Replacements in an 80-residue minibinder against an excisionase family DNA binding protein

The target is an excisionase family DNA binding protein from Lachnospiraceae, and the sequence used may be only one domain of it. The binder is a minibinder of 80 residues, mostly helical. Nothing here was measured: the structures and the verdicts on binding are all computed predictions, with no experimental affinities behind them.

Target sequence: MKTVVNETIKKEVSNSALTMTMDDFIGYIGAGKHTANKIVEQAKAKIYIGRRVLINMEKVKDYLNDISE
Starting binder sequence: QSEREAERARELLRRKFEIYREVRGEFEPQIREVARRRGGGRRIMRRIMVRVIDLILENPGLPPEELRERIRRIIERILS

Here is the predicted structure of the unmutated complex.
Amino acid sequence: MKTVVNETIKKEVSNSALTMTMDDFIGYIGAGKHTANKIVEQAKAKIYIGRRVLINMEKVKDYLNDISE
Amino acid sequence: QSEREAERARELLRRKFEIYREVRGEFEPQIREVARRRGGGRRIMRRIMVRVIDLILENPGLPPEELRERIRRIIERILS
């Protein structure tokens, strides 16, 4: 049974070019792997495509906005 | 194919974030100094990250030289 969640995940990847790997994200924030993992988890920004994981940077931005001014 | 276009778009985006990292590296001593004086180094970095993400999303066709300059201005304003 397919769910709306699966289609949403595929659409986010194909419609948005603003995704990156975890390695690229660690380099982006410059704060270390542990901090990067925490942000990604709290932002709920992981996109699973089979065995691959990408980071949705729009969700990261939304989360960072929520916890800052 | 559509998948190939998405990968190319991600590569171009990665290049933009590499520019951000280069500019951020140029400001590392200044960021560290301001964070030492005012505190809130994590807040400073979060504000920079949010503004850079917004810049890139709102300006997909921005040339690399202008992107670099705009990121410098973002950092300078946050540090001022």

The starting design carried many arginines and glutamates, with hydrophobic residues spaced between them along its helices. The model did not place it reliably against the target, so no contact could be assigned to any of its side chains. It served as the first parent sequence, and each trial was compared with the best design so far.

Trial 1 made three replacements: Leu13 to Phe in helix 1, and Met45 to Phe and Ile53 to Ala in helix 2. What the old residues touched was unknown, since the parent sequence had no dependable pose. The variant was a poorer predicted binder, and the parent sequence stayed. It had no dependable pose either, so the contacts cannot explain the result or say which replacement mattered.

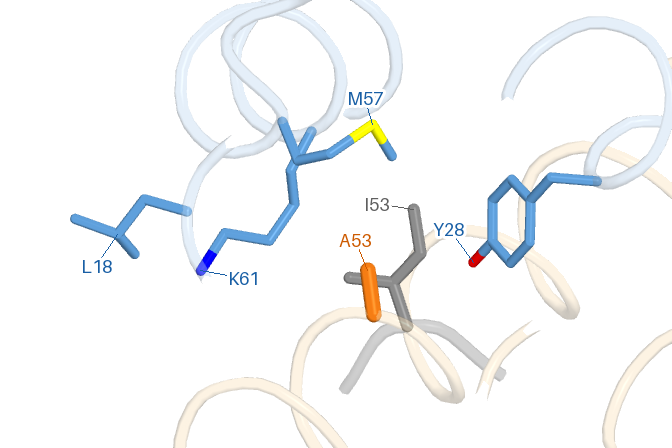
Close-up of Ile53 to Ala near target residues Leu18, Tyr28, Met57 and Lys61, with the old side chain gray, the new one orange and the target's residues blue. These views use one predicted model apiece and draw its polar contacts as dashes; a bond that most other predictions lack is treated as absent in the text.

Trial 2 combined Phe17 to Gly in helix 1 with Asp54 to Thr in helix 2. The first removes an aromatic side chain entirely; the second swaps an acid for a neutral polar residue. Neither old residue had a known contact. Predicted affinity was essentially unchanged, and the parent sequence was kept. With the pose still unresolved, this says little about either position.

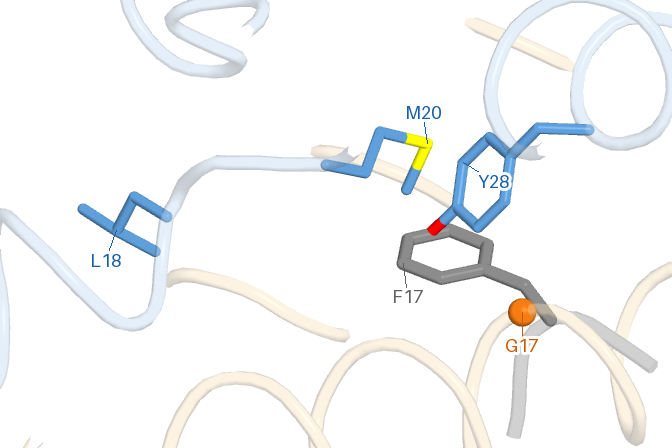
Close-up of Phe17 to Gly, with target residues Leu18, Met20 and Tyr28.

Trial 3 replaced two arginines, Arg21 to Leu in helix 1 and Arg46 to Ala in helix 2. Again, no contacts were known for the old side chains. The pair was predicted to destabilize the complex, so neither was carried forward. Both replacements remove positive charge, but without a trustworthy pose the cause stays open.

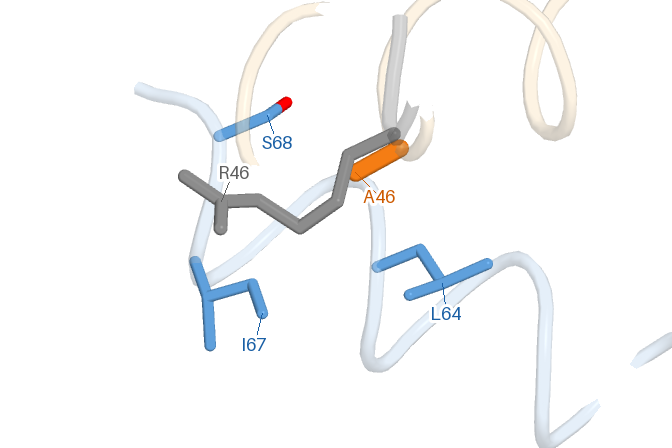
Close-up of Arg46 to Ala, with target residues Leu64, Ile67 and Ser68.

Trial 4 changed three residues of helix 2: Arg46 to His, Val50 to Ala and Asp54 to Ser. The parent sequence still offered no contacts to compare. This time the modelled interaction got stronger, and all three replacements were carried forward. A dependable pose also appeared, with His46 against the target's Leu64 and Ile67, Ala50 against Leu64 and Asn65, and Ser54 against Lys61. Smaller side chains at 50 and 54 may let helix 2 sit closer to the target, though the three changes cannot be separated.

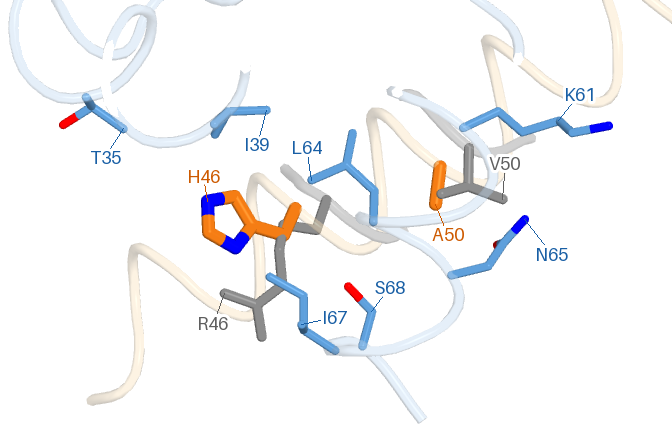
Close-up of Arg46 to His and Val50 to Ala, with target residues Thr35, Ile39, Lys61, Leu64, Asn65, Ile67 and Ser68.

Trial 5 was a single replacement, Ala50 to Pro, in the middle of helix 2, where Ala50 lay against the target's Leu64 and Asn65. The predicted effect was negative, and the parent sequence stayed. The dependable pose was lost as well. Proline fits poorly inside a helix, which probably disturbed the segment that presents this face.

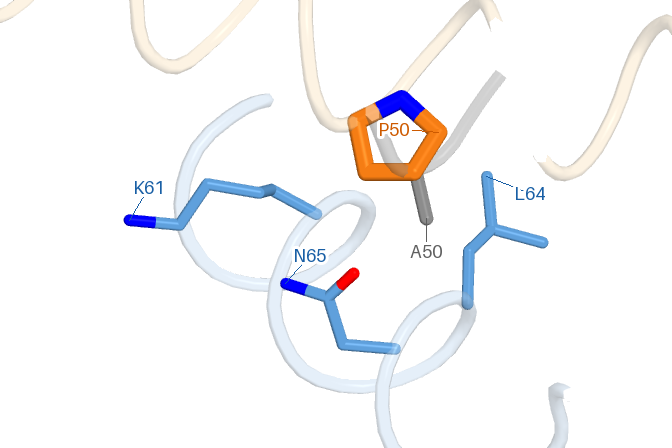
Close-up of Ala50 to Pro, with target residues Lys61, Leu64 and Asn65.

Trial 6 brought in three aromatic residues: Leu13 to Phe, Arg21 to Trp and Ala50 to Phe. In the parent sequence, Leu13 packed against the target's Leu18, Arg21 only grazed Gly27 and Tyr28, and Ala50 sat on Leu64 and Asn65. The variant was a much poorer predicted binder and was dropped. None of the new side chains could be placed with confidence. Their added bulk is a likely problem, but the trial does not show which one did the harm.

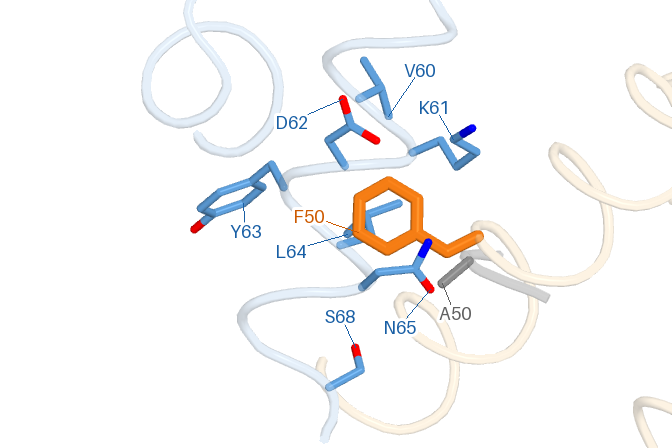
Close-up of Ala50 to Phe, the variant laid onto the earlier design's pose, with target residues Val60, Lys61, Asp62, Tyr63, Leu64, Asn65 and Ser68.

Trial 7 paired Gln1 to Pro, in the loop at the start of the chain, with His46 to Ile in helix 2. Gln1 had no lasting contact, while His46 lay against the target's Leu64 and Ile67. Predicted affinity was much higher, and both replacements joined the parent sequence. Pro1 now touched the target's Ser14 and Ile46 packed against Ile39. Elsewhere, the binder's Glu18 and Tyr20 gained hydrogen bonds to Tyr28. A greasy side chain plausibly suits the hydrophobic surroundings of position 46 better than histidine, but the gain belongs to the pair.

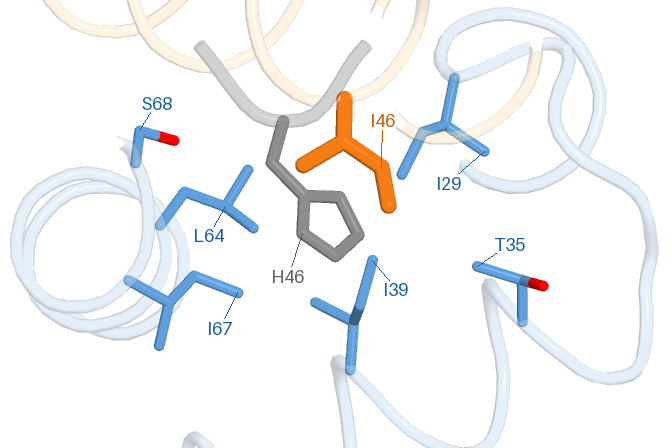
Close-up of His46 to Ile, with target residues Ile29, Thr35, Ile39, Leu64, Ile67 and Ser68.

Trial 8 replaced Ala9 with Leu in helix 1, where the alanine made only slight contact with the target's Ala17. The modelled interaction came out about as strong as before, so the parent sequence stayed. Leu9 did pack more fully against Ala17. The extra hydrophobic contact evidently counted for little in the prediction.

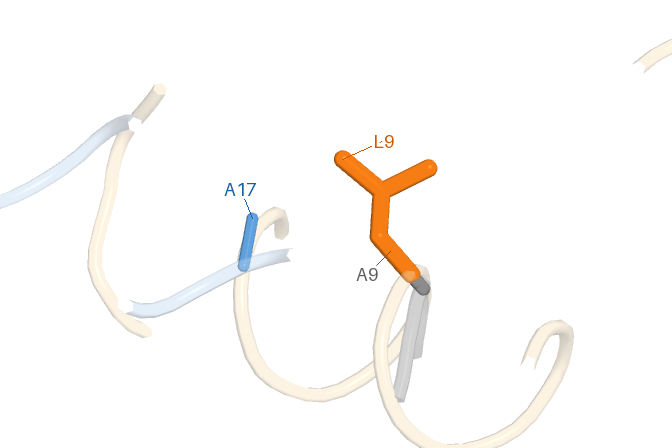
Close-up of Ala9 to Leu, with target residue Ala17.

Trial 9 made three replacements in helix 2: Arg43 to Ser, Leu57 to Pro and Glu58 to Ser. Arg43 grazed the target's Glu69, Leu57 packed against Leu18, Met57, Glu58 and Lys61, and the binder's Glu58 formed a salt bridge with Lys61. The set was predicted to destabilize the complex strongly and was not kept. Pro57 reached only Leu18, and Ser43 and Ser58 held nothing steadily. Serine has no charge with which to pair with Lys61, so losing the salt bridge probably contributed, alongside the other two changes.

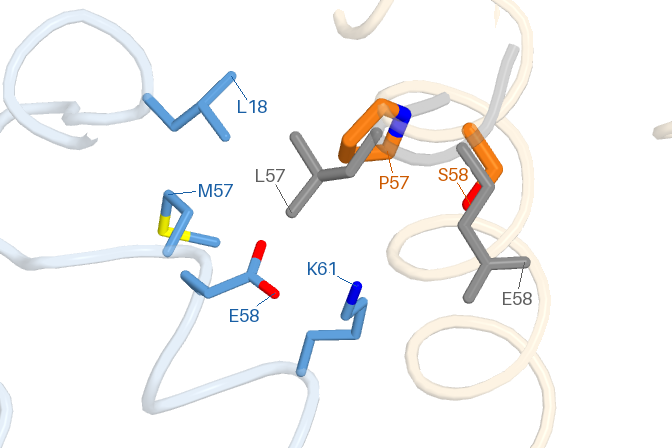
Close-up of Leu57 to Pro and Glu58 to Ser, with target residues Leu18, Met57, Glu58 and Lys61.

Trial 10 combined Phe17 to Leu, Ala50 to Leu and Leu57 to Asp. Phe17 packed on the target's Met20 and Tyr28, Ala50 on Leu64, and Leu57 on Leu18, Met57, Glu58 and Lys61. The result was a far poorer predicted binder, and the parent sequence was retained. The dependable pose disappeared. Asp57 puts a charge where a hydrophobic residue had been packing, a probable part of the trouble, but no single replacement can be blamed.

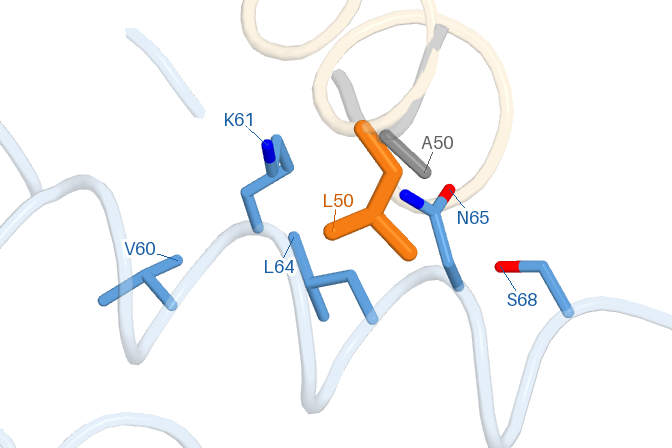
Close-up of Ala50 to Leu, the variant laid onto the earlier design's pose, with target residues Val60, Lys61, Leu64, Asn65 and Ser68.

Trial 11 changed Phe17 to Tyr and Arg24 to Val in helix 1. Phe17 packed on the target's Met20 and Tyr28, while Arg24 hydrogen-bonded to the backbone of Gly27 and Tyr28. The modelled interaction became far weaker, and neither replacement was kept. Tyr17 made its own hydrogen bonds to that backbone but no longer packed on Met20, and Val24 had no steady contact. Valine cannot replace arginine's side-chain hydrogen bonds, a likely share of the loss.

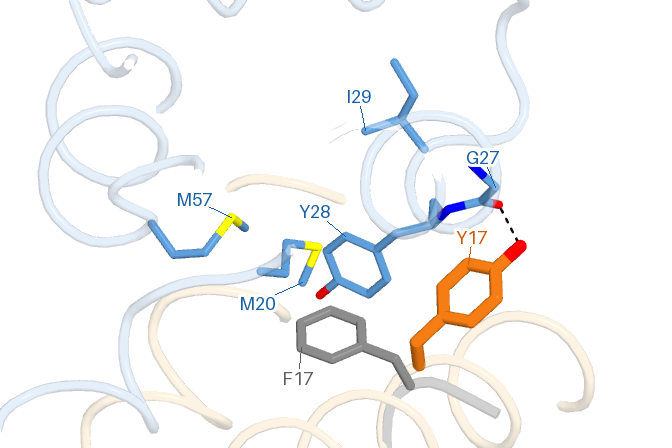
Close-up of Phe17 to Tyr, with target residues Met20, Gly27, Tyr28, Ile29 and Met57.

Trial 12 made three replacements: Phe17 to Gly, Arg42 to Leu in helix 2 and Glu69 to Arg in helix 3. Phe17 packed on the target's Met20 and Tyr28, Arg42 on Thr35, and the binder's Glu69 touched nothing steadily. Predicted affinity was lower, and the parent sequence stayed. Gly17 and Leu42 kept only slight contact with Tyr28 and Thr35, and Arg69 made none. Glycine has no side chain to fill the space left by phenylalanine, which may account for part of the drop.

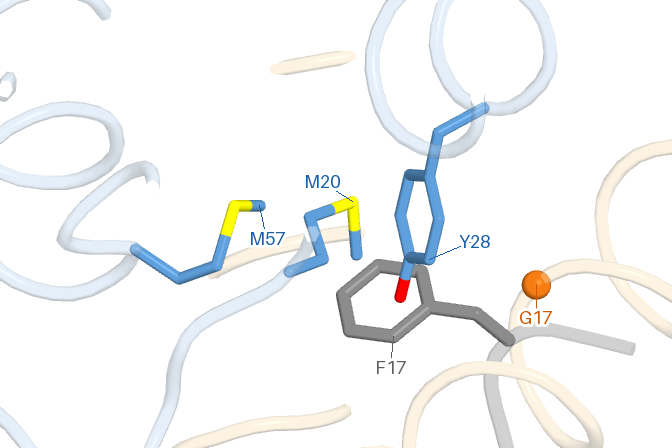
Close-up of Phe17 to Gly, with target residues Met20, Tyr28 and Met57.

Trial 13 combined Arg21 to Leu, Arg42 to Lys and Leu57 to Phe. Arg21 packed on the target's Tyr28, Arg42 on Thr35, and Leu57 on Leu18, Met57, Glu58 and Lys61. The predicted effect was close to nil, so nothing was carried forward. Leu21 and Phe57 kept their predecessors' contacts, and Lys42 hydrogen-bonded to Thr35. Keeping hydrophobic character at 57 and positive charge at 42 may explain why the set was tolerated.

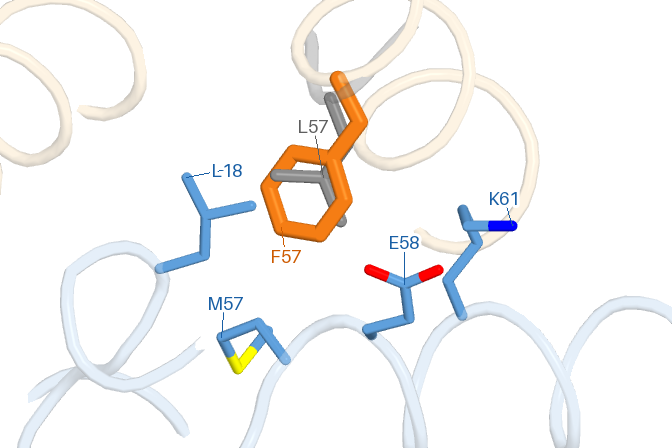
Close-up of Leu57 to Phe, with target residues Leu18, Met57, Glu58 and Lys61.

Trial 14 tested Arg21 to Phe alone, at the helix 1 position lying against the target's Tyr28. It was a poorer predicted binder than the parent sequence, which stayed in place. Phe21 still packed on Tyr28, but the binder's Tyr20 lost its contacts there. The bulky ring may have crowded its neighbors.

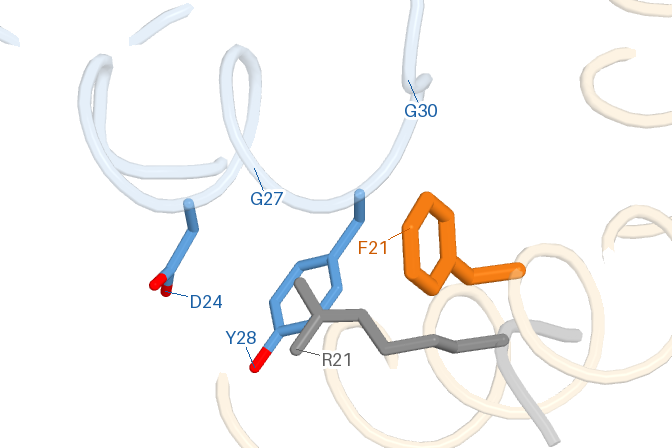
Close-up of Arg21 to Phe, with target residues Asp24, Gly27, Tyr28 and Gly30.

Trial 15 put Met45 to Phe together with Leu57 to Pro in helix 2. Met45 packed on the target's Gly30, and Leu57 on Leu18, Met57, Glu58 and Lys61. The pair was predicted to destabilize the complex severely and was rejected. Phe45 kept its contact with Gly30, but Pro57 only brushed Leu18, and the binder's Ser54 and unchanged Glu58 both lost Lys61. A proline disturbing the helix would fit that wider loss.

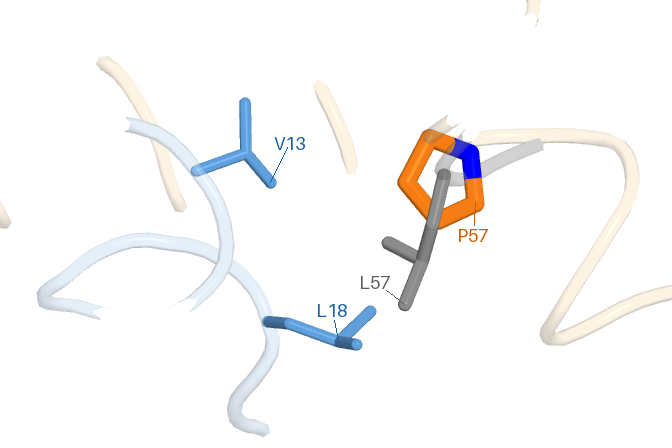
Close-up of Leu57 to Pro, the old binder laid onto the new pose, with target residues Val13 and Leu18.

Trial 16 combined Phe17 to Leu, Arg43 to Gln and Glu58 to Asp. Phe17 packed on the target's Met20 and Tyr28, Arg43 grazed Glu69, and the binder's Glu58 paired with Lys61. Predicted affinity was far lower, and the parent sequence stayed. Yet Leu17 still packed on both partners and Asp58 kept the salt bridge; Gln43 lost only a slight contact. The contacts do not explain so large a drop.

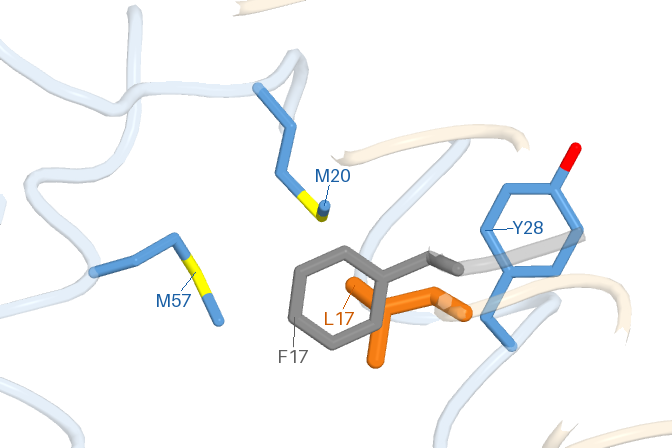
Close-up of Phe17 to Leu, with target residues Met20, Tyr28 and Met57.

Trial 17 paired Phe17 to Gly with Arg42 to Leu, this time with the binder's Glu69 untouched. The old contacts were again Met20 and Tyr28 for Phe17, and Thr35 for Arg42. The modelled interaction weakened, and neither replacement was kept. Both new residues made only slight contact. The loss therefore does not need a change at position 69, and the missing aromatic side chain remains a plausible contributor.

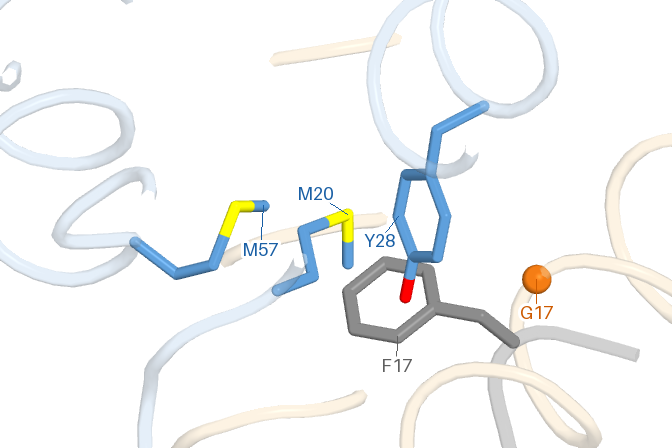
Close-up of Phe17 to Gly, with target residues Met20, Tyr28 and Met57.

Trial 18 replaced Arg21 with Ala, again where the arginine packed on the target's Tyr28. The change was predicted to stabilize the complex, and Ala21 entered the parent sequence. It still touched Tyr28, while the binder's Phe17 gained Met57 and Arg24 gained Ile29 and Gly30. Some hydrogen bonds to Tyr28 were lost. The small side chain may leave more room for these neighbors.

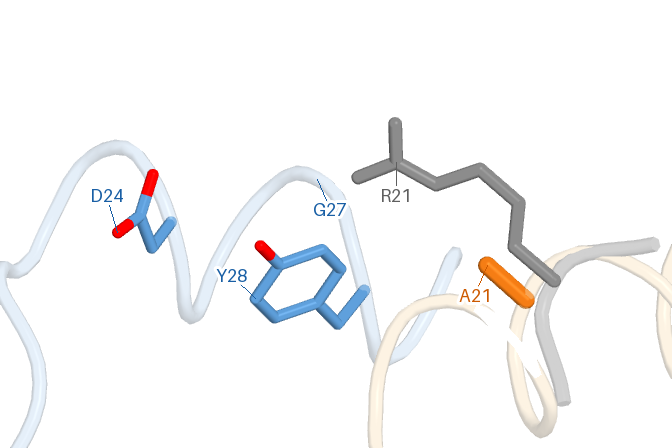
Close-up of Arg21 to Ala, with target residues Asp24, Gly27 and Tyr28.

That last design was the best overall, and a far better predicted binder than the start. It carries Gln1 to Pro, Arg21 to Ala, Arg46 to Ile, Val50 to Ala and Asp54 to Ser, and its modelled interface is confident.

Final binder sequence: PSEREAERARELLRRKFEIYAEVRGEFEPQIREVARRRGGGRRIMIRIMARVISLILENPGLPPEELRERIRRIIERILS

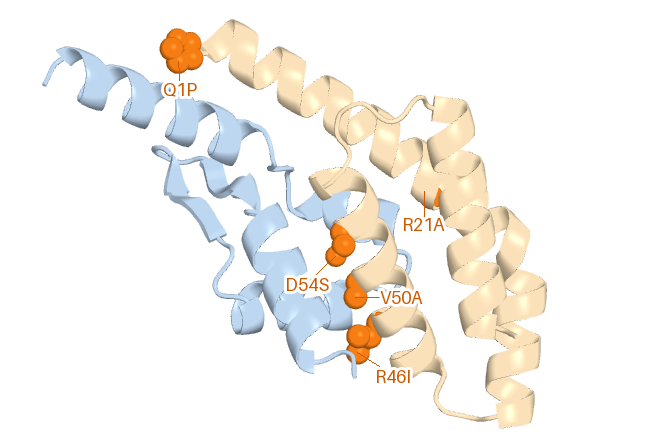
The whole final complex, with the target pale blue, the binder pale orange and the side chains that differ from the start shown as orange spheres.

For this target, the predictions favor a binder that lays two helices across a mostly hydrophobic surface. On helix 1, Leu13 meets the target's Leu18, and Phe17 meets Met20, Tyr28 and Met57. Position 17 seems to want phenylalanine: glycine, leucine and tyrosine all appeared in sets that lost predicted affinity once the pose was dependable, though never alone. Position 21 favors a small residue; alanine helped by itself and phenylalanine hurt by itself. Arg24 is worth keeping for its hydrogen bond to the target's backbone, although its loss was tested only alongside a change at 17.

On helix 2, position 46 favors a hydrophobic residue near the target's Ile67, position 50 a small alanine near Leu64 and Asn65, and position 54 a small polar serine near Lys61 and Asn65. Leu57 supplies hydrophobic contact with Leu18 and Met57; phenylalanine was tolerated there in a neutral set. An acid at 58 can pair with Lys61, but keeping that salt bridge was not enough to rescue a set with other changes.

The predictions advise against proline within helix 2, most clearly at 50, where it was tested alone, and against a charge at 57. Large side chains at 50 also look risky, though they were tried only in combinations.